Biochemist: What surface does the binder cover on this target, a Planctomycetota protein annotated as "Signal peptide prediction"?

Target: MRLLCNTLGIVWASPYTLLGLVIGAVGLCTGGRSRRRGRTIEFYGGAVKWLLHRLPHGQFTLALTLGHTILGQTDASLDIARDHELVHVRQFERWGPFMGPAYLLASLYLWLTGRRPYRDNPFERQAYDETGDD

Starting binder: SERAFERFKRSAVRVAREIDKAAGGESEVAKRFLRYVEEAAEEDDPDEFRRRLREFRDELEEEVDPDDEDAEMILPSLALILSQYRRVAQ

This is the structural model for those sequences.
Amino acid sequence: MRLLCNTLGIVWASPYTLLGLVIGAVGLCTGGRSRRRGRTIEFYGGAVKWLLHRLPHGQFTLALTLGHTILGQTDASLDIARDHELVHVRQFERWGPFMGPAYLLASLYLWLTGRRPYRDNPFERQAYDETGDD
Amino acid sequence: SERAFERFKRSAVRVAREIDKAAGGESEVAKRFLRYVEEAAEEDDPDEFRRRLREFRDELEEEVDPDDEDAEMILPSLALILSQYRRVAQ
Repeated sequence: MRLLCNTLGIVWASPYTLLGLVIGAVGLCTGGRSRRRGRTIEFYGGAVKWLLHRLPHGQFTLALTLGHTILGQTDASLDIARDHELVHVRQFERWGPFMGPAYLLASLYLWLTGRRPYRDNPFERQAYDETGDD
Repeated sequence: SERAFERFKRSAVRVAREIDKAAGGESEVAKRFLRYVEEAAEEDDPDEFRRRLREFRDELEEEVDPDDEDAEMILPSLALILSQYRRVAQ
């Protein structure tokens, strides 16, 4: 049961996993590193770190999940963010190709209504609620 | 385990240091975050480490202007440390 569910989730989330693998491969070519952890592949350093710094508030972004890939600033950042990003992996497995549009539309709605596009985003709130202590 | 806790503390300090470096030394909140994490990392007792960081979280939530974007972005990182710590310390 679990192996079949994981396989279906990998296929469903694969468009984002492919994008993450491309970005991760560029990272490896530019001095970055990778490591496997369960059903996910983590990339850090090199072009991956540079890319994260280019994001809005990127200096505070420890990691970013794309499907079954997790892009981090450093291995320390990935260790700190691990359980939080695994919630995002499960979100990609559920929403598949629609994860990107759903996330962006939720953030846009929050921004247009004067709320916080990141902290109030349902996807981010779920990740913090499932891993937080209060 | 004790070895895993030490590794976790080093990771937490590195994260805080990277944030302060990325802010170019111009964010007082990032400097405070780094100082608190470094001071907490001096503790060998995992419960004291947790207590110090919760204390900082409570101070930051109480003191910080809701419009301060740096504080708004630091609190999630602190929450990640506190949440991941429980998995490592147990």

Structural biologist: It covers a largely hydrophobic patch with charged borders. Binder helices 1 and 4 lie against the target's Phe60, Leu62, Ile80, His84 and Tyr128, while arginines on helix 3 meet the target's acidic tail, Asp133 and Asp134. All structures and binding effects here are computed, with no experiment behind them. Each mutant is built on and compared with the reference, the best design so far, initially this one.

Biochemist: Does lysine in place of the binder's Arg86 reduce binding?

Structural biologist: No, predicted binding holds, and the reference stays. On helix 4, lysine keeps arginine's hydrogen bond to the backbone of target Gly132 but gives up packing on Asp133. Either long, positive side chain seems to suit the acidic tail.

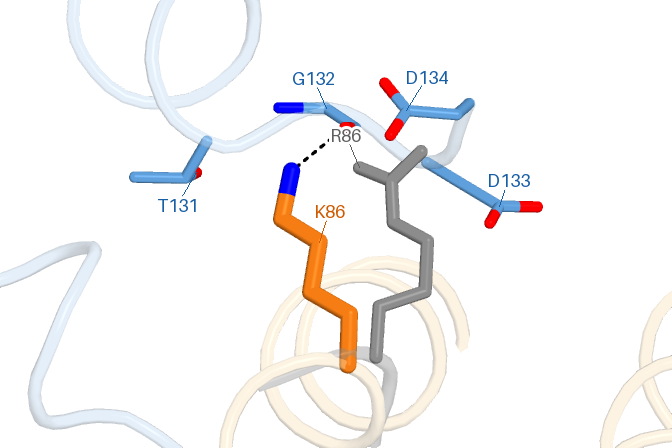
Lysine in place of Arg86 near target Gly132 and Asp133, with the old side chain gray, the new orange and target residues blue. Throughout, dashed lines are the polar contacts of just the one model drawn; the description keeps to bonds found in a majority of the models.

Biochemist: Does the mutant with threonine in place of Ser11 and leucine in place of Ala12 lose affinity?

Structural biologist: Yes, predicted affinity is lost. On helix 1, threonine touches target Ala76 and Ile80 as serine does, while leucine lacks even alanine's glancing contact with Ile80. Binder Val15 comes away from target Leu62 and Ile80, so added bulk may shift the helix, though either mutation could be responsible.

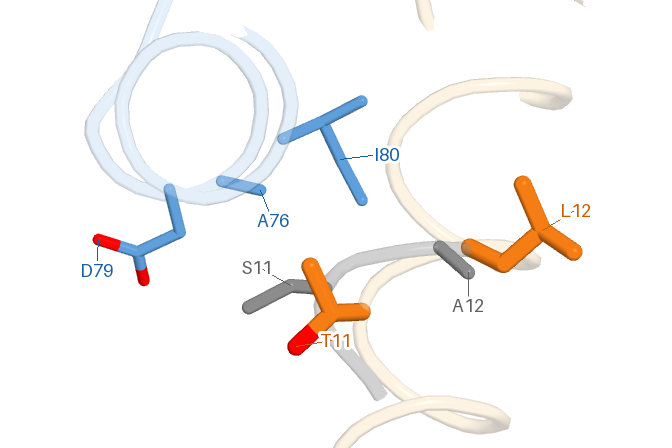
Threonine in place of Ser11 and leucine in place of Ala12, with target Ala76 and Ile80.

Biochemist: What do lysine in place of Ile81 and tyrosine in place of Arg86 do to affinity?

Structural biologist: They greatly reduce it in the prediction, which finds no reliable arrangement for the complex. Binder Ile81 normally rests on target Ile80, an unpromising neighbor for a charge, and tyrosine removes a positive charge beside the acidic tail. Both explanations are only inferences.

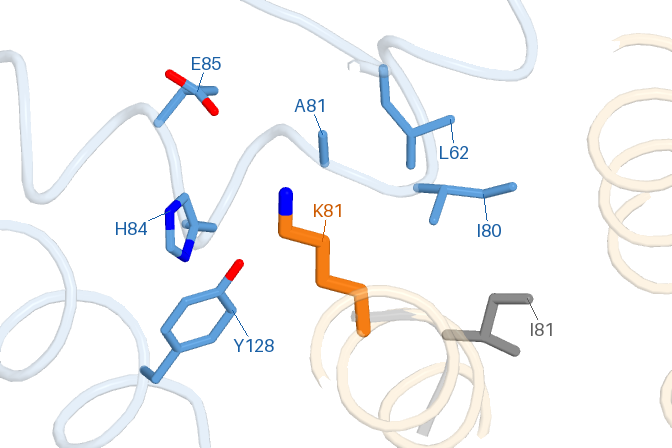
Lysine in place of Ile81, with target Leu62, Ile80 and His84.

Biochemist: With valine in place of Leu80, does the binder bind less well than the reference?

Structural biologist: Yes, less well, as modeled. From helix 4, leucine spans target Ala81, His84 and Tyr128. Valine keeps the first two and picks up Ile80, but no longer reaches Tyr128, and binder Ile81 loses its contact with target Ile80. Valine is probably too short.

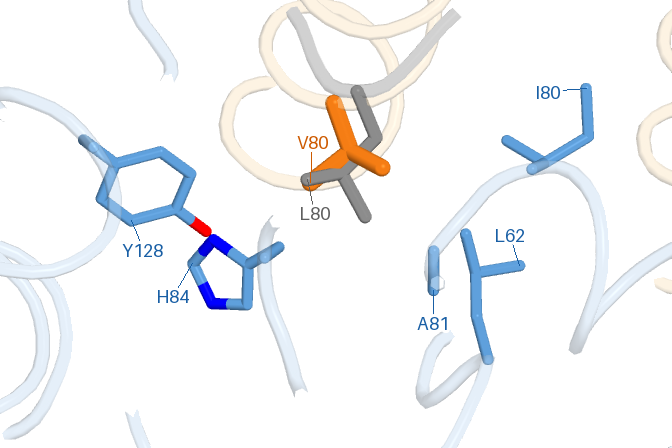
Valine in place of Leu80, with target Ala81, His84 and Tyr128.

Biochemist: Do serine in place of Ile74 and glutamine in place of Ser83 enhance binding?

Structural biologist: No, they reduce predicted binding. Serine still touches target Phe60, but offers less hydrophobic surface than isoleucine. Where Ser83 simply rests on target Thr131, glutamine adds hydrogen bonds to it and the Tyr128 backbone. However, binder Val15 and Ile81 both leave target Ile80, so the new bonds may not repay the lost packing.

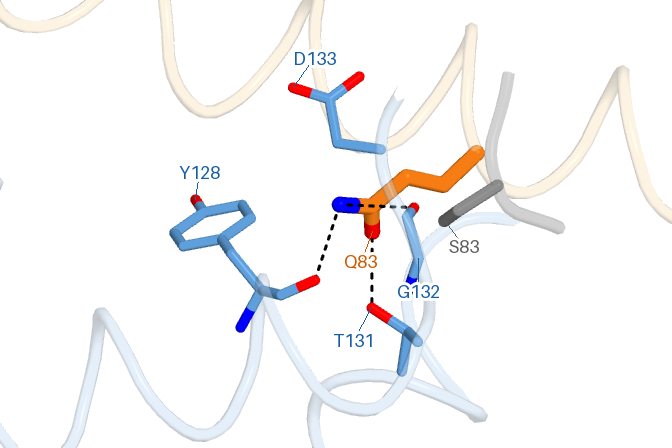
Glutamine in place of Ser83, with target Tyr128, Thr131 and Gly132.

Biochemist: Does lysine in place of Ala79 reduce binding?

Structural biologist: No, computed binding holds, though the mutation isn't adopted. Alanine's contact with target Tyr128 disappears, and lysine sits close to the similarly charged Arg119. That looks unfavorable, but perhaps the flexible side chain keeps its charge in water.

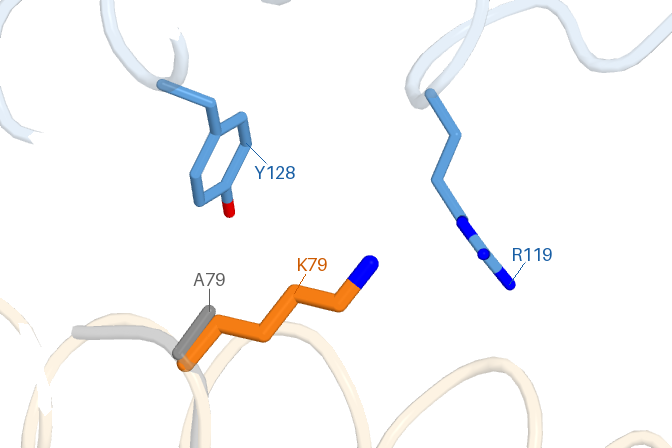
Lysine in place of Ala79, with target Arg119 and Tyr128.

Biochemist: Is affinity lost with alanine in place of Glu69?

Structural biologist: No, predicted affinity is preserved, and the reference stands. Both side chains only graze target His57, so this helix 4 glutamate apparently contributes little in this design.

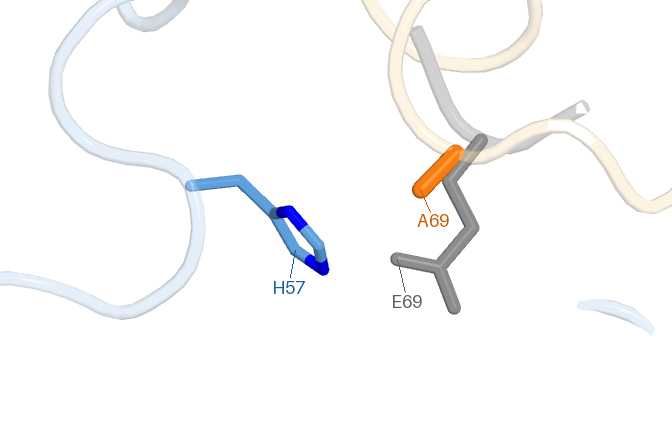
Alanine in place of Glu69, with target His57.

Biochemist: What does glutamate in place of Asp70 do to affinity?

Structural biologist: It leaves predicted affinity about the same, so aspartate stays. Both lie against target Phe60 with the same charge, and the extra length finds no new partner.

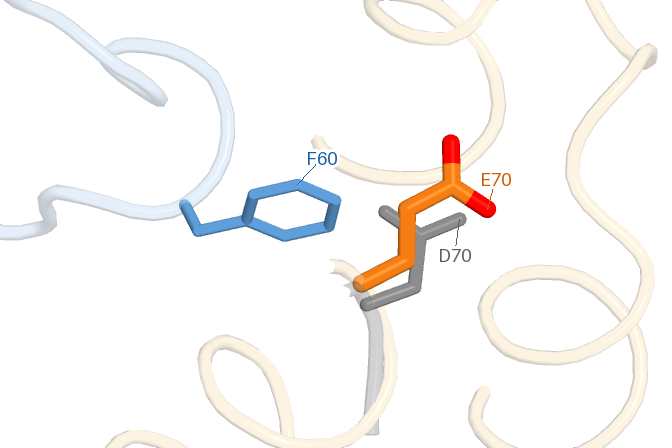
Glutamate in place of Asp70, with target Phe60.

Biochemist: Does the mutant with leucine in place of Pro76 and lysine in place of Ala79 bind less well than the reference?

Structural biologist: No, it is predicted to bind far better, and becomes the reference. Proline touches only target Tyr128, whereas leucine also packs against Tyr118 and Arg119. Lysine again sits near Arg119, and since it makes little difference alone, leucine probably drives the gain. It may fill the space between the aromatic rings better, while restoring the backbone hydrogen bond that proline denies a helix.

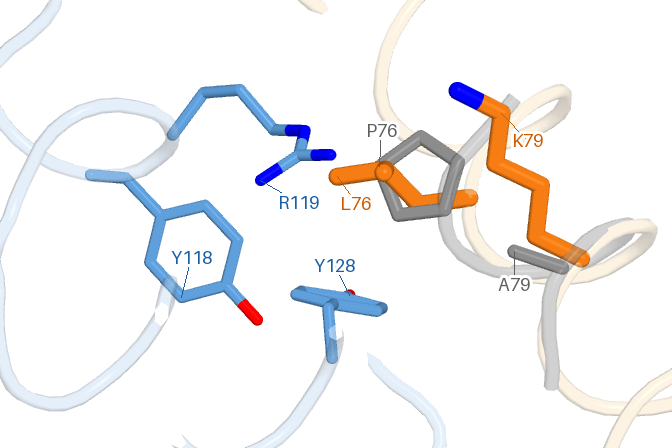
Leucine in place of Pro76 and lysine in place of Ala79, with target Tyr118, Arg119 and Tyr128.

Biochemist: Do arginine in place of Glu72 and lysine in place of Leu80 enhance binding?

Structural biologist: No, modeled binding is reduced. Glu72, on helix 4, forms a salt bridge with target Arg116, while arginine puts a positive charge beside both Arg116 and Arg119. Lysine keeps leucine's contacts with target His84 and Tyr128 but loses Ala81. Repulsion is plausible, although burying the lysine could also be costly.

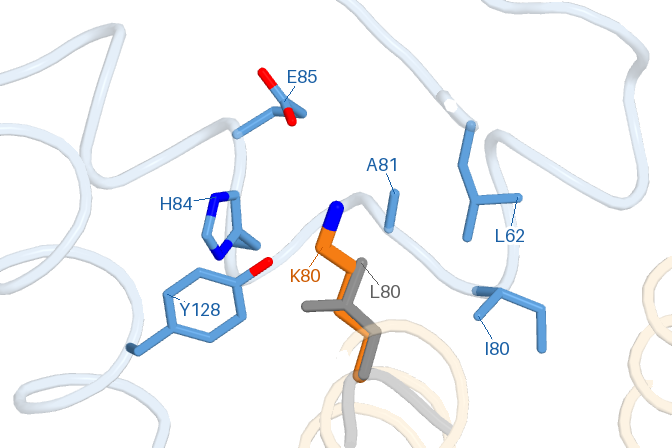
Lysine in place of Leu80, with target Ala81, His84 and Tyr128.

Biochemist: Do histidine in place of Arg7 and asparagine in place of Asp70 reduce binding?

Structural biologist: No, binding is expected to hold, and neither is kept. On helix 1, Arg7 has no lasting partner, while histidine hydrogen-bonds to target Asp79 without evident benefit. Asparagine preserves aspartate's hydrogen bond to target His57 and packing on Phe60, suggesting the charge is dispensable.

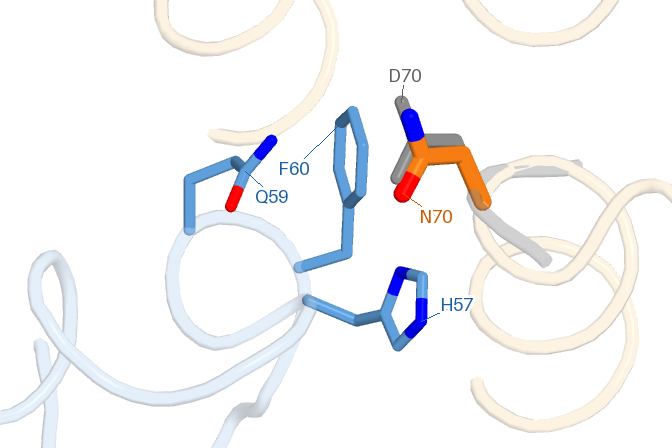
Asparagine in place of Asp70, with target His57 and Phe60.

Biochemist: Does the mutant with tryptophan in place of Leu80 and tyrosine in place of Gln84 lose affinity?

Structural biologist: Yes, it suffers a large predicted loss. Tryptophan gains target Leu62 but loses Tyr128. Tyrosine rests on target Asp79 and Ile80, giving up glutamine's hydrogen bond to the Asp83 backbone. Binder Phe8 and Ser83 lose packing too, as though the big rings together unseat the helices.

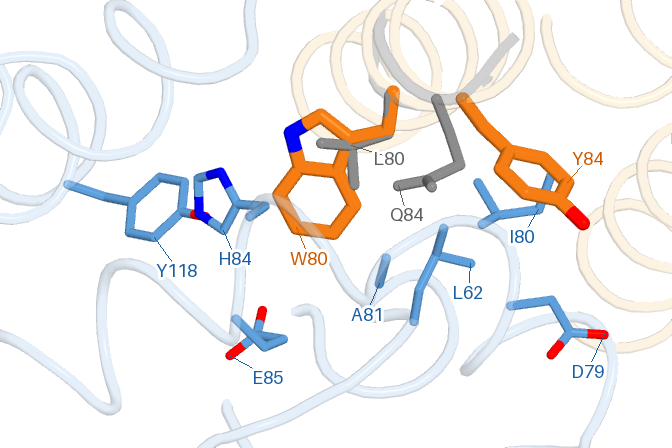
Tryptophan in place of Leu80 and tyrosine in place of Gln84, with target Leu62, Asp79, Ile80 and His84.

Biochemist: What does glutamate in place of Arg14 do to affinity?

Structural biologist: It leaves computed affinity much as it is, so arginine stays. The salt bridge from helix 1 to target Asp75 disappears, while packing on Ala76 survives. That bridge seems worth little, perhaps because water competes for it.

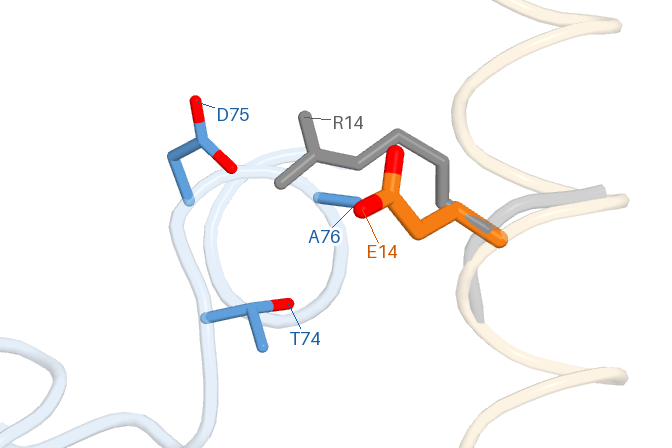
Glutamate in place of Arg14, with target Asp75 and Ala76.

Biochemist: With glycine in place of Ser83, does the binder bind less well than the reference?

Structural biologist: No, it is predicted to bind better, and this becomes the reference. Serine hydrogen-bonds to the backbone of target Thr131 and packs against Thr131 and Gly132, whereas glycine hardly brushes them. Binder Arg86 now forms a salt bridge with target Asp134, so removing the side chain may let the tail settle more favorably.

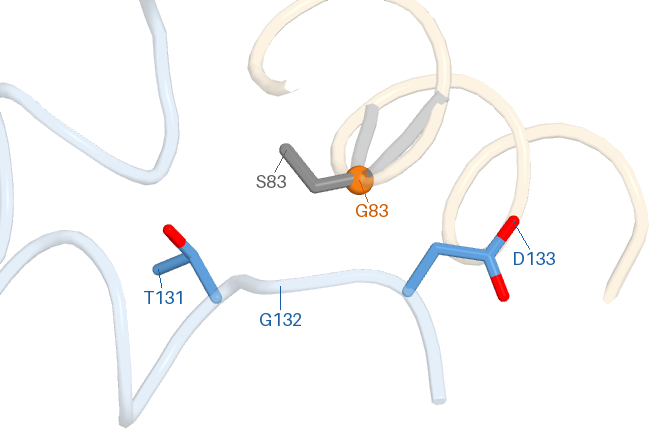
Glycine in place of Ser83, with target Thr131, Gly132 and Asp133.

Biochemist: Does glutamine in place of Leu80 enhance binding?

Structural biologist: No, predicted binding is essentially unaltered, and leucine stays. Glutamine matches leucine's current contacts with target Leu62, His84 and Tyr128, although binder Gln84 loses a hydrogen bond to target Asp83. Considering valine too, reach seems to matter more here than strict hydrophobicity.

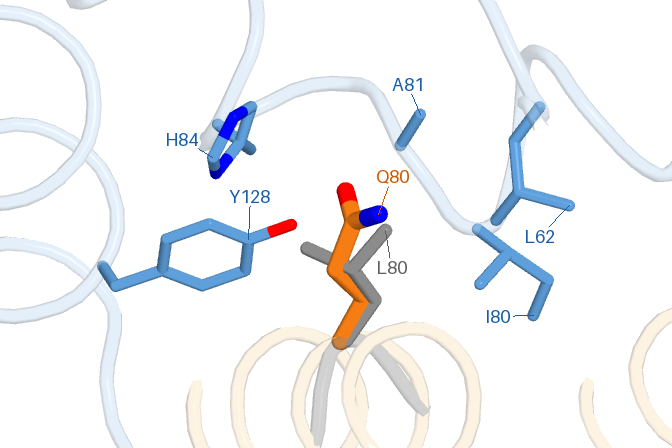
Glutamine in place of Leu80, with target Leu62, His84 and Tyr128.

Biochemist: Does methionine in place of Arg57 reduce binding?

Structural biologist: Yes, it reduces predicted binding. This helix 3 arginine only skims target Asp133 in the reference, and methionine makes no lasting contact. The bridge from binder Arg86 to target Asp134 also goes, so positive charge may help hold the tail even without close contact.

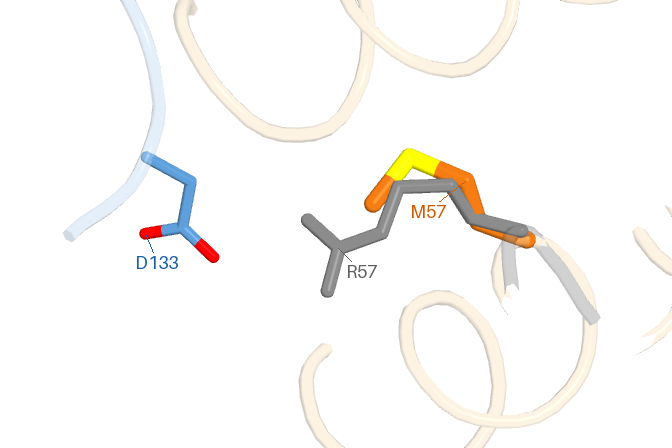
Methionine in place of Arg57, with target Asp133.

Biochemist: Is affinity lost with leucine in place of Ile74?

Structural biologist: Yes, modeled affinity is lost. Both pack against target Phe60, but binder Ala23, on helix 1, loses its contact with that ring. Isoleucine's shape may position it better, though the contacts explain little.

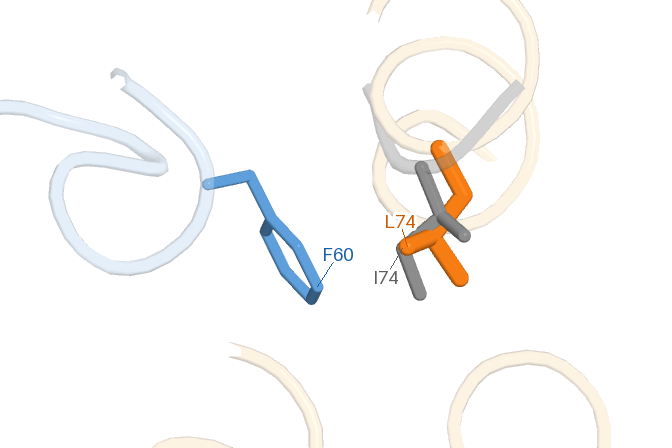
Leucine in place of Ile74, with target Phe60.

Biochemist: What do histidine in place of Arg50 and arginine in place of Gly83 do to affinity?

Structural biologist: They reduce it sharply in the prediction. On helix 3, histidine cannot sustain Arg50's salt bridge to target Asp133, and binder Arg54 loses its own. The new arginine packs on target Thr131 and Gly132 and hydrogen-bonds to the Thr131 backbone, but may crowd the tail. Their separate effects are unknown.

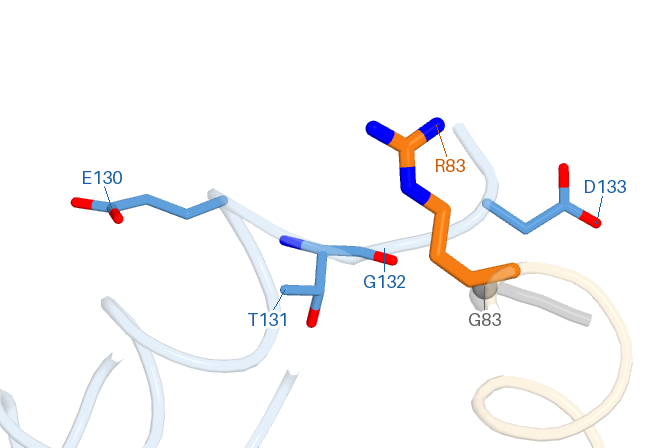
Arginine in place of Gly83, with target Thr131, Gly132 and Asp133.

Biochemist: Does the mutant with valine in place of Met73 and histidine in place of Gln84 bind less well than the reference?

Structural biologist: Yes, far less well, as computed. On helix 4, methionine spans target Phe60 and Tyr118, while valine reaches only Phe60. Histidine keeps target Ile80 but loses glutamine's hydrogen bonds to Asp83, and binder Leu76 comes off target Arg119. Either mutation could account for the drop.

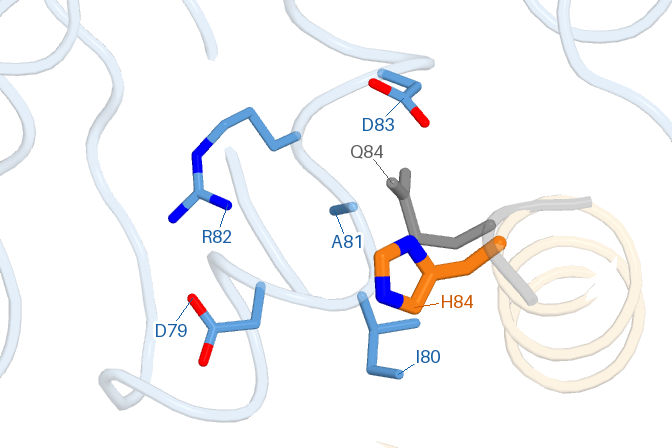
Histidine in place of Gln84, with target Ile80 and Asp83.

Biochemist: Which design comes out best overall?

Structural biologist: The one carrying Leu76, Lys79 and Gly83. Its modeled interface is confident, and it is predicted to bind far better than the start.

Final binder: SERAFERFKRSAVRVAREIDKAAGGESEVAKRFLRYVEEAAEEDDPDEFRRRLREFRDELEEEVDPDDEDAEMILLSLKLILGQYRRVAQ

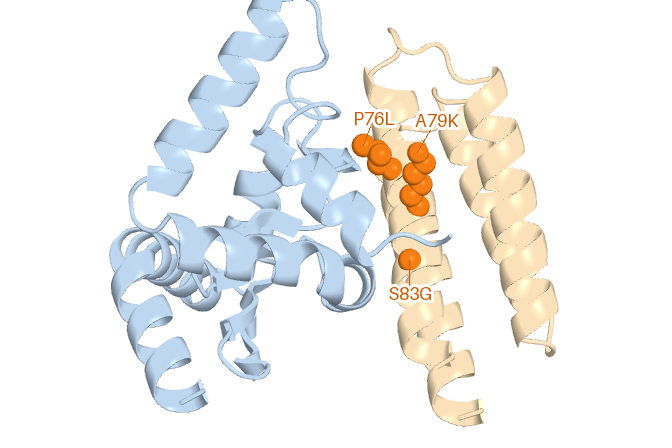
The final complex, with the target pale blue, the binder pale orange and side chains that differ from the start as orange spheres.

Biochemist: So what does this target want from a binder?

Structural biologist: The predictions favor well-fitted packing along helix 4: leucine at binder position 76 against target Tyr118 and Tyr128, isoleucine at 74 on Phe60, and leucine or glutamine at 80, long enough to reach Tyr128. Binder Phe8, Val15 and Ile81 cover target Ile80. Near the acidic tail, they favor glycine at 83 and positive side chains at 57 and probably 50, 54 and 86. Binder Glu72, Met73 and Gln84 look worth keeping, though they are changed only in paired mutations.

Binder positions 14, 69, 70 and 79 tolerate the changes tried. The predictions discourage valine at 80 and leucine at 74 and, less certainly, bulk at 83, rings at 80 and 84, and positive charge at 72 or 81.